Side-chain replacements in a nanobody against ribosome-binding factor A

The nanobody covered a surface of Thermodesulfobacteriota ribosome-binding factor A where an N-terminal helix lay beside the edge of a β-sheet, and it also reached residues near the C-terminus. The structures were predicted, and every gain or loss in binding was computed from their interfaces, not measured.

Target sequence: MGIGYKRTVRVGDLILREISQMIIKGEIKDPRVSSVVLTGIKVTDDLSLARVYFTVMSDGIGKEEALIGLQSATGFIKRELWKRLGIKRIPDLRFEFDTVLEEGYRIDELIKGIKVE

Starting nanobody: EVQLVESGGGLVQPGGSLRLSCAASGFTIGDYFMSWVRQAPGKGLEWIGRIFLNGAANYNPSLKSLVTISRDNSKNTLYLQMNSLRAEDTATYYCARIYFYAGGGGYDLSAMDYWGQGTTVTVSS

The predicted pose of the binder on its target:
């Protein structure tokens, strides 16, 4: 039933899932990433950069440390992605804190747009 | 093929509780963000919440105290627990799969690539 994904969407989906599994399974040996939850990803059209969005599941404290941990682990993460995904080139990874996680967005204004009219 | 089938809807009295199920096939539910969305008669879609890969969930603030999203990976099934139901909660309830292309600036419902057919909840005395 679904529409086929663009290549950037498919690559982003694979990257997000694999990094999430590395974190969930404790494969990244930096304790600063143990409470990280990945919330989204955006890959550039040329597949050179992946912006990986995250949050931490604790009050405010630890988001700066989580970023440092993720940045420190980037080399390991890229090597594991290269092994697991079998794609020719892994995008550079840029981890960014997701500042809009807590908002119940006005979904009826976004989905199909027309409904508010 | 990807398929989502909601169940568990029906008639419930105000103040009651109900648990909806969404059985997934054609993919592993734990590999994707999943969402619940509802549509009251004559109204637009209202996002309820989403569940992340580690099982944590994020909710529409107006519904946060009334709902809980969970899943059972061994049954490949997503759940929506609803409590303290009111007449305004009468709606068709949908589960949807989210692909990960959501950007950090916000949540975009156009990222939902597969939807179930819905299950109807009627809250009436």
């Amino acid at each position: 039933m679904g529409i086929g994904y663009k290549r950037t969407v498919r690559v982003g989906d694979l990257i997000l899932r694999e990094i999430s599994q590395m974190i969930i399974k404790g494969e990244i040996k930096d304790p600063r990433v143990s409470s990280v939850v990945l919330t989204g990803i955006k890959v550039t059209d040329d597949l050179s950069l992946a912006r990986v969005y995250f949050t931490v599941m604790s009050d405010g404290i630890g988001k700066e440390e989580a970023l440092i941990g993720l940045q420190s682990a980037t080399g390991f993460i890229k090597r594991e992605l290269w092994k697991r995904l079998g794609i020719k080139r892994i995008p550079d990874l840029r981890f960014e804190f997701d500042t809009v996680l807590e908002e119940g967005y006005r979904i009826d204004e976004l989905i199909k747009g027309i409904k508010v009219e | 093929e990807v398929q989502l089938v909601e169940s568990g809807g029906g008639l419930v009295q105000p103040g009651g509780s109900l648990r909806l199920s969404c059985a997934a096939s054609g993919f592993t539910i734990g590999d994707y963000f999943m969402s619940w969305v509802r549509q009251a008669p004559g109204k637009g879609l209202e996002w309820i919440g989403r569940i992340f890969l580690n099982g944590a969930a994020n909710y529409n603030p107006s519904l946060k105290s009334l709902v809980t999203i969970s899943r059972d990976n061994s049954k490949n099934t997503l759940y929506l627990q609803m409590n303290s139901l009111r007449a305004e909660d009468t709606a068709t309830y949908y589960c949807a799969r989210i692909y990960f292309y959501a950007g950090g600036g916000g949540y975009d419902l156009s990222a939902m690539d597969y939807w179930g057919q819905g299950t109807t909840v009627t809250v009436s005395s």

Numbering is sequential along each chain and follows no antibody scheme. Each candidate was made from, and compared with, the best design so far, called the parent.

The first candidate combined Y101S and G104P in CDR3 and gave a predicted gain. The binder's Tyr101 had only grazed target Ile41, whereas the smaller serine settled against target Val9. Proline traded glycine's backbone hydrogen bond to target Tyr53 for packing on Tyr53 and Val100, and may have stiffened the loop. Neither replacement could be credited alone, and both were carried forward.

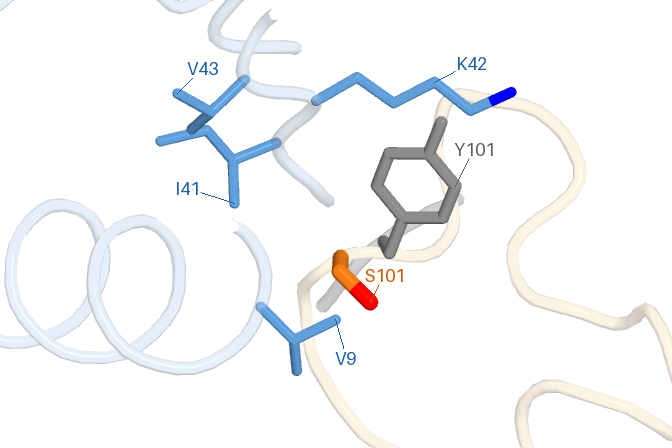
Y101S, with the old side chain gray, the new one orange, and target Val9, Ile41, Lys42 and Val43 blue. Only one of the repeated predictions is pictured each time, with dashes for its possible hydrogen bonds; the text follows the consensus of the predictions, so the two can differ.

Y99L with F100L, also in CDR3, brought a further predicted gain and became the parent. Leu99 kept the contact with target Tyr5 but gave up Asp13. Leu100 stayed against target Asp13 and Leu16 and preserved the backbone hydrogen bonds to Asp13 and Ile41. The binder's Ser101 gained a hydrogen bond to the backbone of target Val9, suggesting that the smaller pair let the loop seat better.

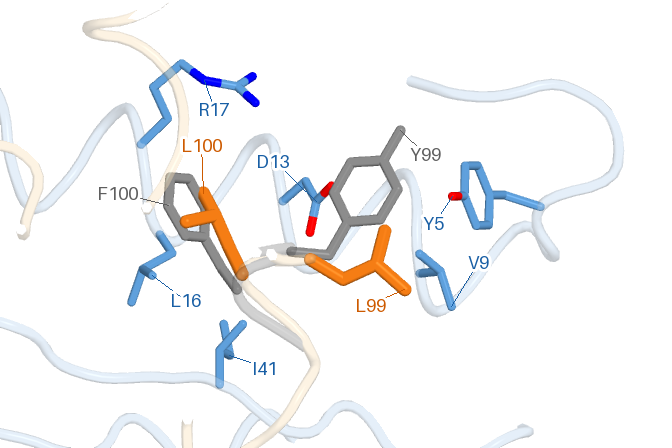
Y99L and F100L beside target Tyr5, Asp13, Leu16 and Ile41.

D113F, late in CDR3, produced a predicted loss. The aspartate had hydrogen-bonded to target Tyr5, while the phenylalanine, in a shifted pose, met target Leu110, Ile111 and Ile114. The new hydrophobic contacts apparently did not make up for the polar bond and the original orientation.

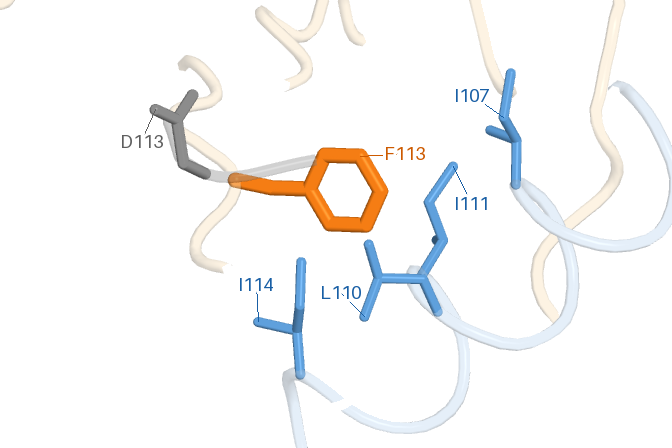
D113F near target Leu110, Ile111 and Ile114, with the old binder laid onto the new pose.

A large predicted loss followed F33Y in CDR1 with L100I in CDR3. Tyr33 bonded to the backbone of target Leu38 but left Leu16. Ile100 touched target Leu16 without the backbone bonds to Asp13 and Ile41. The pose moved, and the binder's Ser101 also lost its bonds to Asp13. Isoleucine's branch next to the backbone may have distorted the loop, though the tyrosine could have contributed.

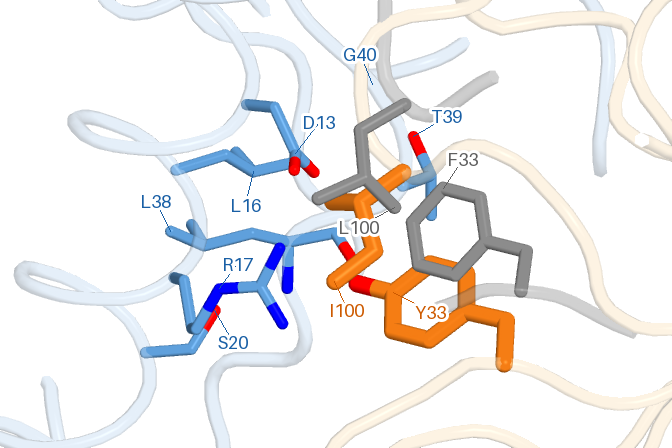
F33Y and L100I with target Asp13, Leu16, Leu38 and Thr39.

The CDR3 pair L99W and P104V ended in a predicted loss. Tryptophan rested on target Val9 instead of Tyr5, while valine kept proline's partners, target Tyr53 and Val100. Either the missing Tyr5 contact or the removal of proline's rigidity could have been responsible.

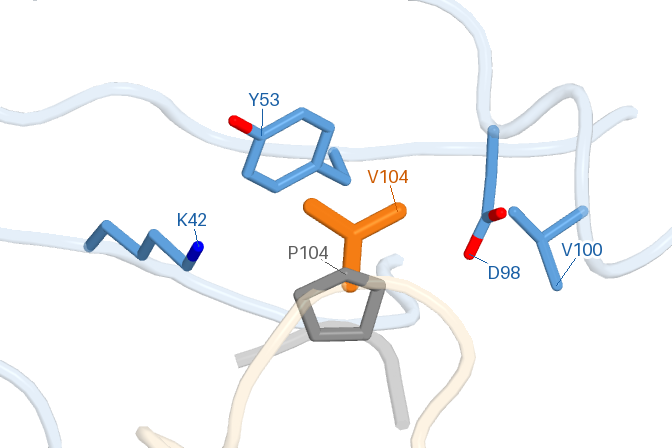
P104V near target Lys42, Tyr53, Asp98 and Val100.

L53R in CDR2 caused a large predicted loss on its own. Leucine had lain against target Ser20, and the candidate could not be placed reliably. Repulsion from nearby target Arg17 was plausible, but there were no dependable new contacts to support that explanation.

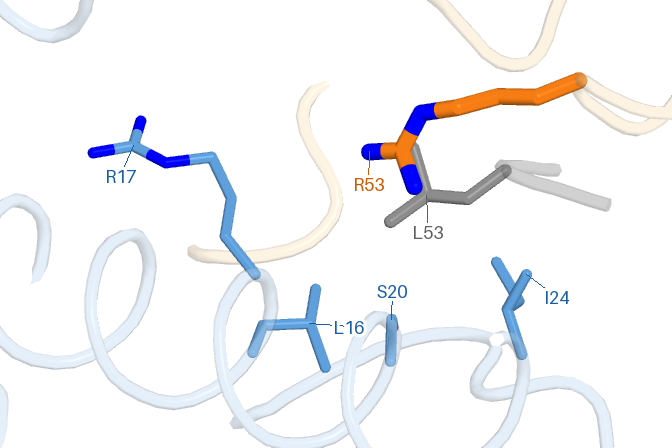
L53R with target Leu16, Arg17, Ser20 and Ile24.

Combining N54Y in CDR2 with L99F in CDR3 led to a predicted loss. Asn54 had touched target Ile24 and Val37, whereas tyrosine lay along the helix at Ser20, Gln21 and Ile24. The pose shifted and the binder's Leu53 lost Ser20, perhaps crowded out by the new ring. Phe99 retained target Tyr5, leaving its share of the result unclear.

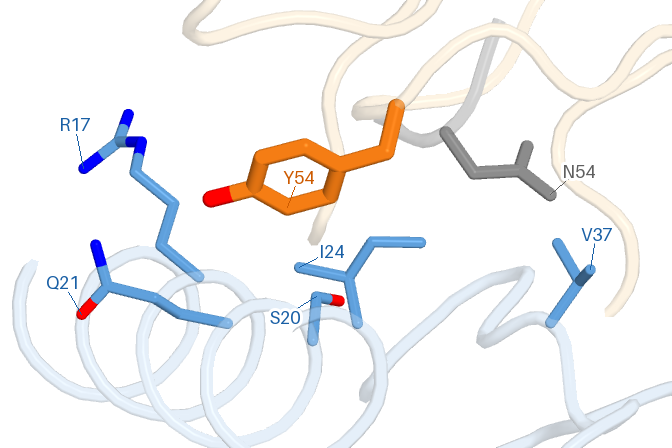
N54Y among target Ser20, Gln21, Ile24 and Val37.

For L53S in CDR2 with L99M in CDR3, the predicted loss was large. The two leucines had contacted target Ser20 and Tyr5 respectively, and no trustworthy complex emerged without them. Together with L53R, this suggested that position 53 needed a nonpolar side chain, although methionine's effect was not separated.

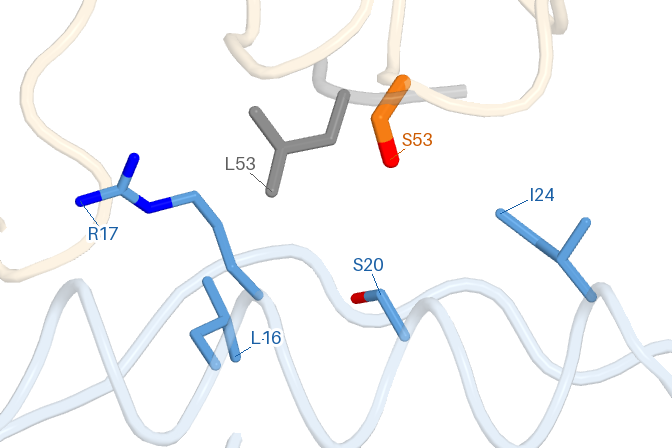
L53S beside target Leu16, Arg17, Ser20 and Ile24.

F33H in CDR1 and G103D in CDR3 together gave a predicted loss. Histidine bonded to the backbone of target Leu38 and Thr39 but abandoned Leu16, and the binder's Leu53 and Asn58 lost their packing. Position 103 made only glancing contacts before and after, even with aspartate near target Lys42 and Arg51. The added hydrogen bonds seemed a poor exchange for hydrophobic contact.

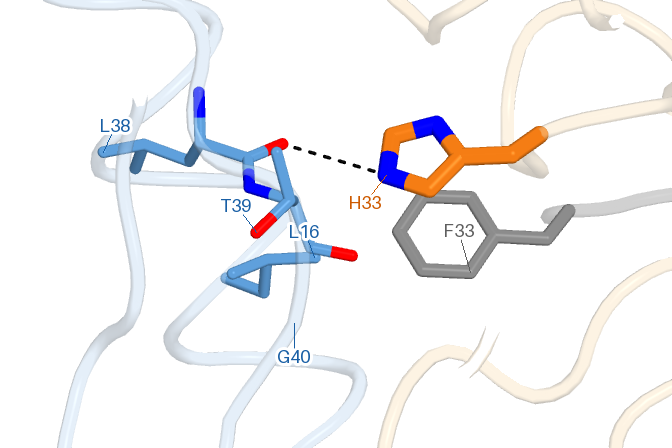
F33H with target Leu16, Leu38, Thr39 and Gly40.

The candidate carrying R97T and S101W in CDR3 showed a large predicted loss. Arg97 had only brushed the target's N-terminus, but Ser101 had hydrogen-bonded to target Val9 and Asp13. Tryptophan probably could not fit that small polar site, though the new pose was uncertain and removing arginine might also have altered the loop's base.

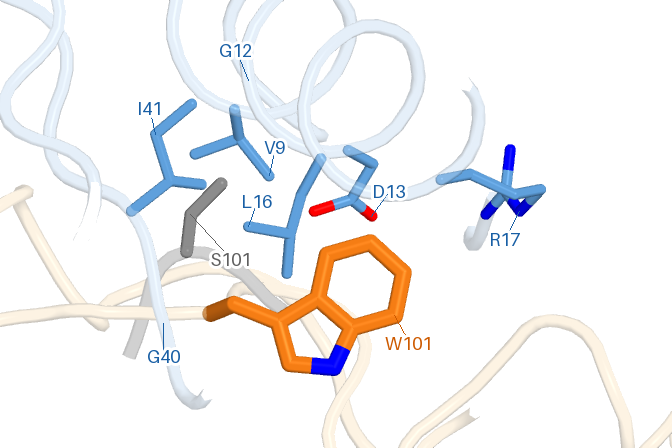
S101W laid onto the parent's pose, near target Val9, Gly12, Asp13 and Ile41.

A102S in CDR3 yielded a predicted gain and was kept in the new parent. Alanine had sat loosely by target Ile41 and Lys42, whereas serine formed a backbone-to-backbone hydrogen bond with Ile41. Because that bond did not use the hydroxyl, serine probably helped by favoring a loop shape suited to the strand. The binder's Gly105 also gained a backbone bond to target Asp98, while its Pro61 and Tyr107 reached target Gly104 and Leu110 respectively.

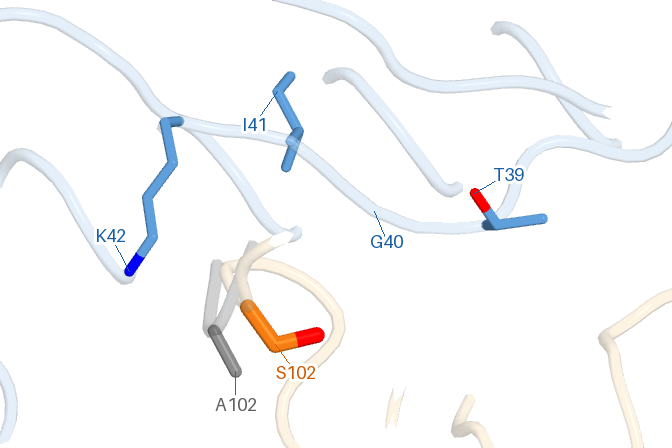
A102S alongside target Thr39, Gly40, Ile41 and Lys42.

Pairing F33Y in CDR1 with S102W in CDR3 resulted in a large predicted loss. Tyr33 kept target Leu16 and Thr39 and added packing and a hydrogen bond at Leu38. Trp102, however, lost the backbone bond to target Ile41 and merely skimmed the strand. The contacts pointed to bulk at position 102, without clearing the tyrosine.

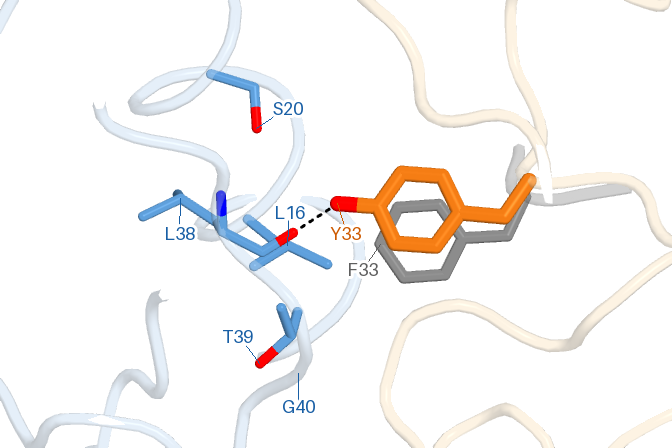
F33Y near target Leu16, Ser20, Leu38 and Thr39.

S101L with S102I in CDR3 came out as a large predicted loss. The serines had tied the loop to target Val9 and Asp13 on the helix and Ile41 on the strand. The candidate had no dependable pose, possibly because the larger, nonpolar side chains did not fit between those surfaces.

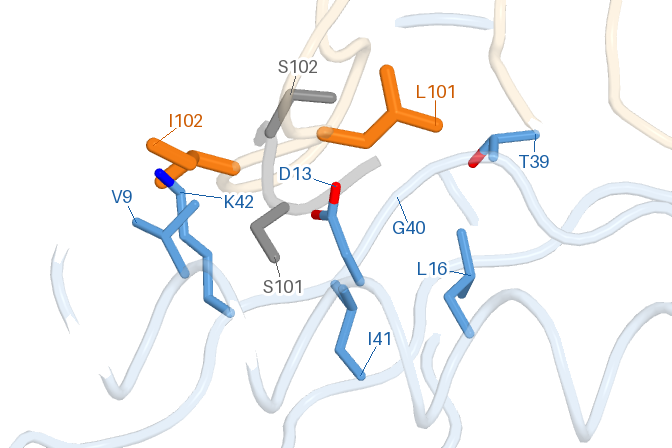
S101L and S102I laid onto the parent's pose, with target Val9, Asp13 and Ile41.

With L100K and S101L in CDR3, there was again a large predicted loss. Lysine made little contact with target Asp13 despite their opposite charges, and leucine's packing on target Leu16 disappeared. Leu101 kept none of serine's hydrogen bonds, and the backbone bonds from positions 100 and 102 to target Ile41 were gone. Close fit seemed to matter more here than charge.

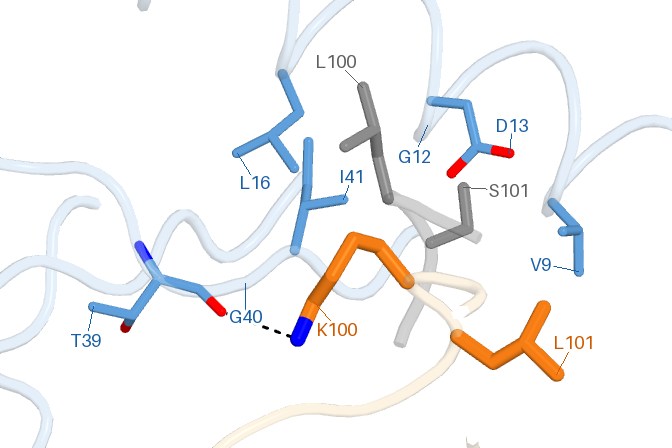
L100K and S101L among target Val9, Asp13, Leu16 and Ile41.

The CDR3 replacements S102G and G105I registered a predicted loss. Gly102 preserved the backbone bond to target Ile41, but Ile105 lost the bond to target Asp98 and found no stable partner. In the shifted pose, the binder's Trp47 met target Tyr105, while its Pro61 and Tyr107 lost contacts. Position 105 may have needed glycine's backbone freedom, though extra flexibility at 102 could also have hurt.

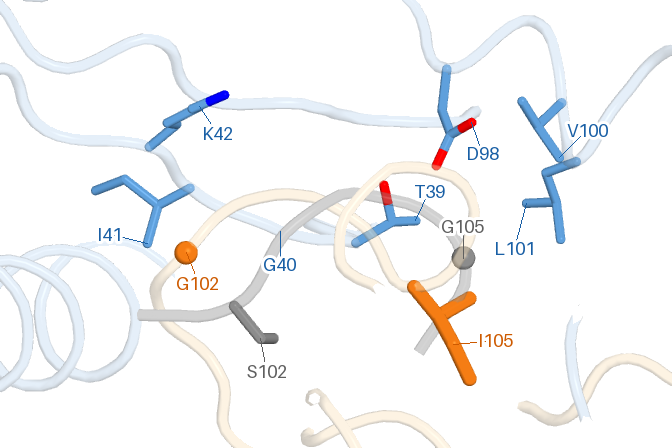
S102G and G105I with target Ile41, Lys42, Asp98 and Val100.

S102Y alone, in CDR3, brought a predicted loss. Tyrosine gave up the backbone bond and only grazed target Ile41 and Lys42. The binder's Pro61 and Tyr107 also lost the contacts that had arrived with serine, supporting the inference that a large ring kept the loop from pairing with the strand.

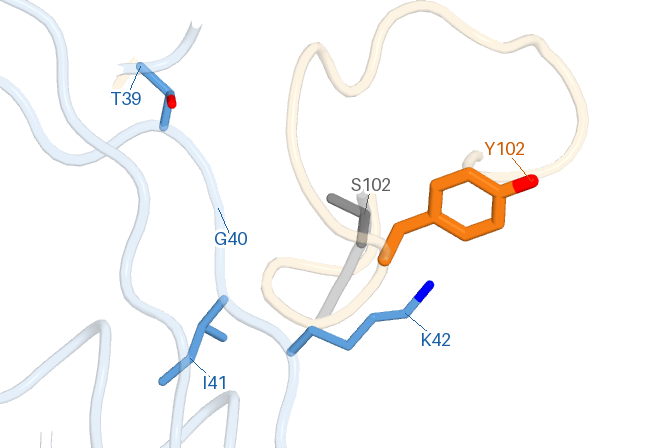
S102Y beside target Thr39, Gly40, Ile41 and Lys42.

The best design carried Y99L, F100L, Y101S, A102S and G104P, all in CDR3. It showed a large predicted gain over the start, with a confidently modelled interface.

Final nanobody: EVQLVESGGGLVQPGGSLRLSCAASGFTIGDYFMSWVRQAPGKGLEWIGRIFLNGAANYNPSLKSLVTISRDNSKNTLYLQMNSLRAEDTATYYCARILLSSGPGGYDLSAMDYWGQGTTVTVSS

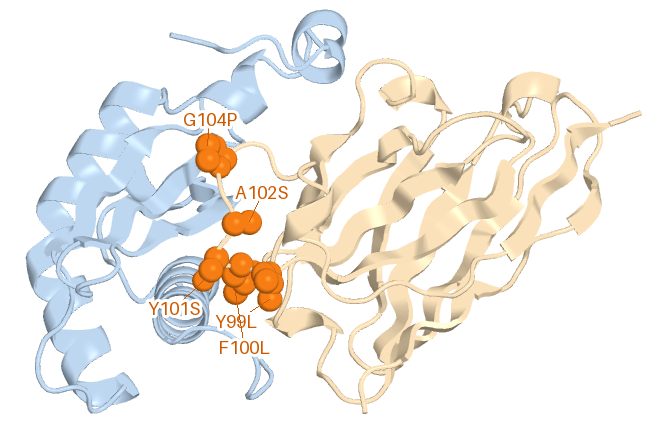
The final complex, with the target pale blue, the binder pale orange and the side chains that differ from the start as orange spheres.

The predictions favored a compact CDR3 joining the target's helix at Val9, Asp13 and Leu16 to its strand at Ile41. That meant leucine at binder position 100 and small, polar serines at 101 and 102, with the backbone supplying much of the hydrogen bonding. Around this core, the favored binder placed Leu99 and Asp113 on target Tyr5, Pro104 on target Tyr53 and Val100, and Gly105 by target Asp98. It also kept nonpolar Phe33 on target Leu16 and Thr39, and Leu53 on target Arg17 and Ser20. Single replacements argued against arginine at 53, tyrosine at 102 and phenylalanine at 113. Paired ones argued, less directly, against aromatic rings at 54 and 99, polar rings at 33, isoleucine or lysine at 100, and bulk at 101 or 105.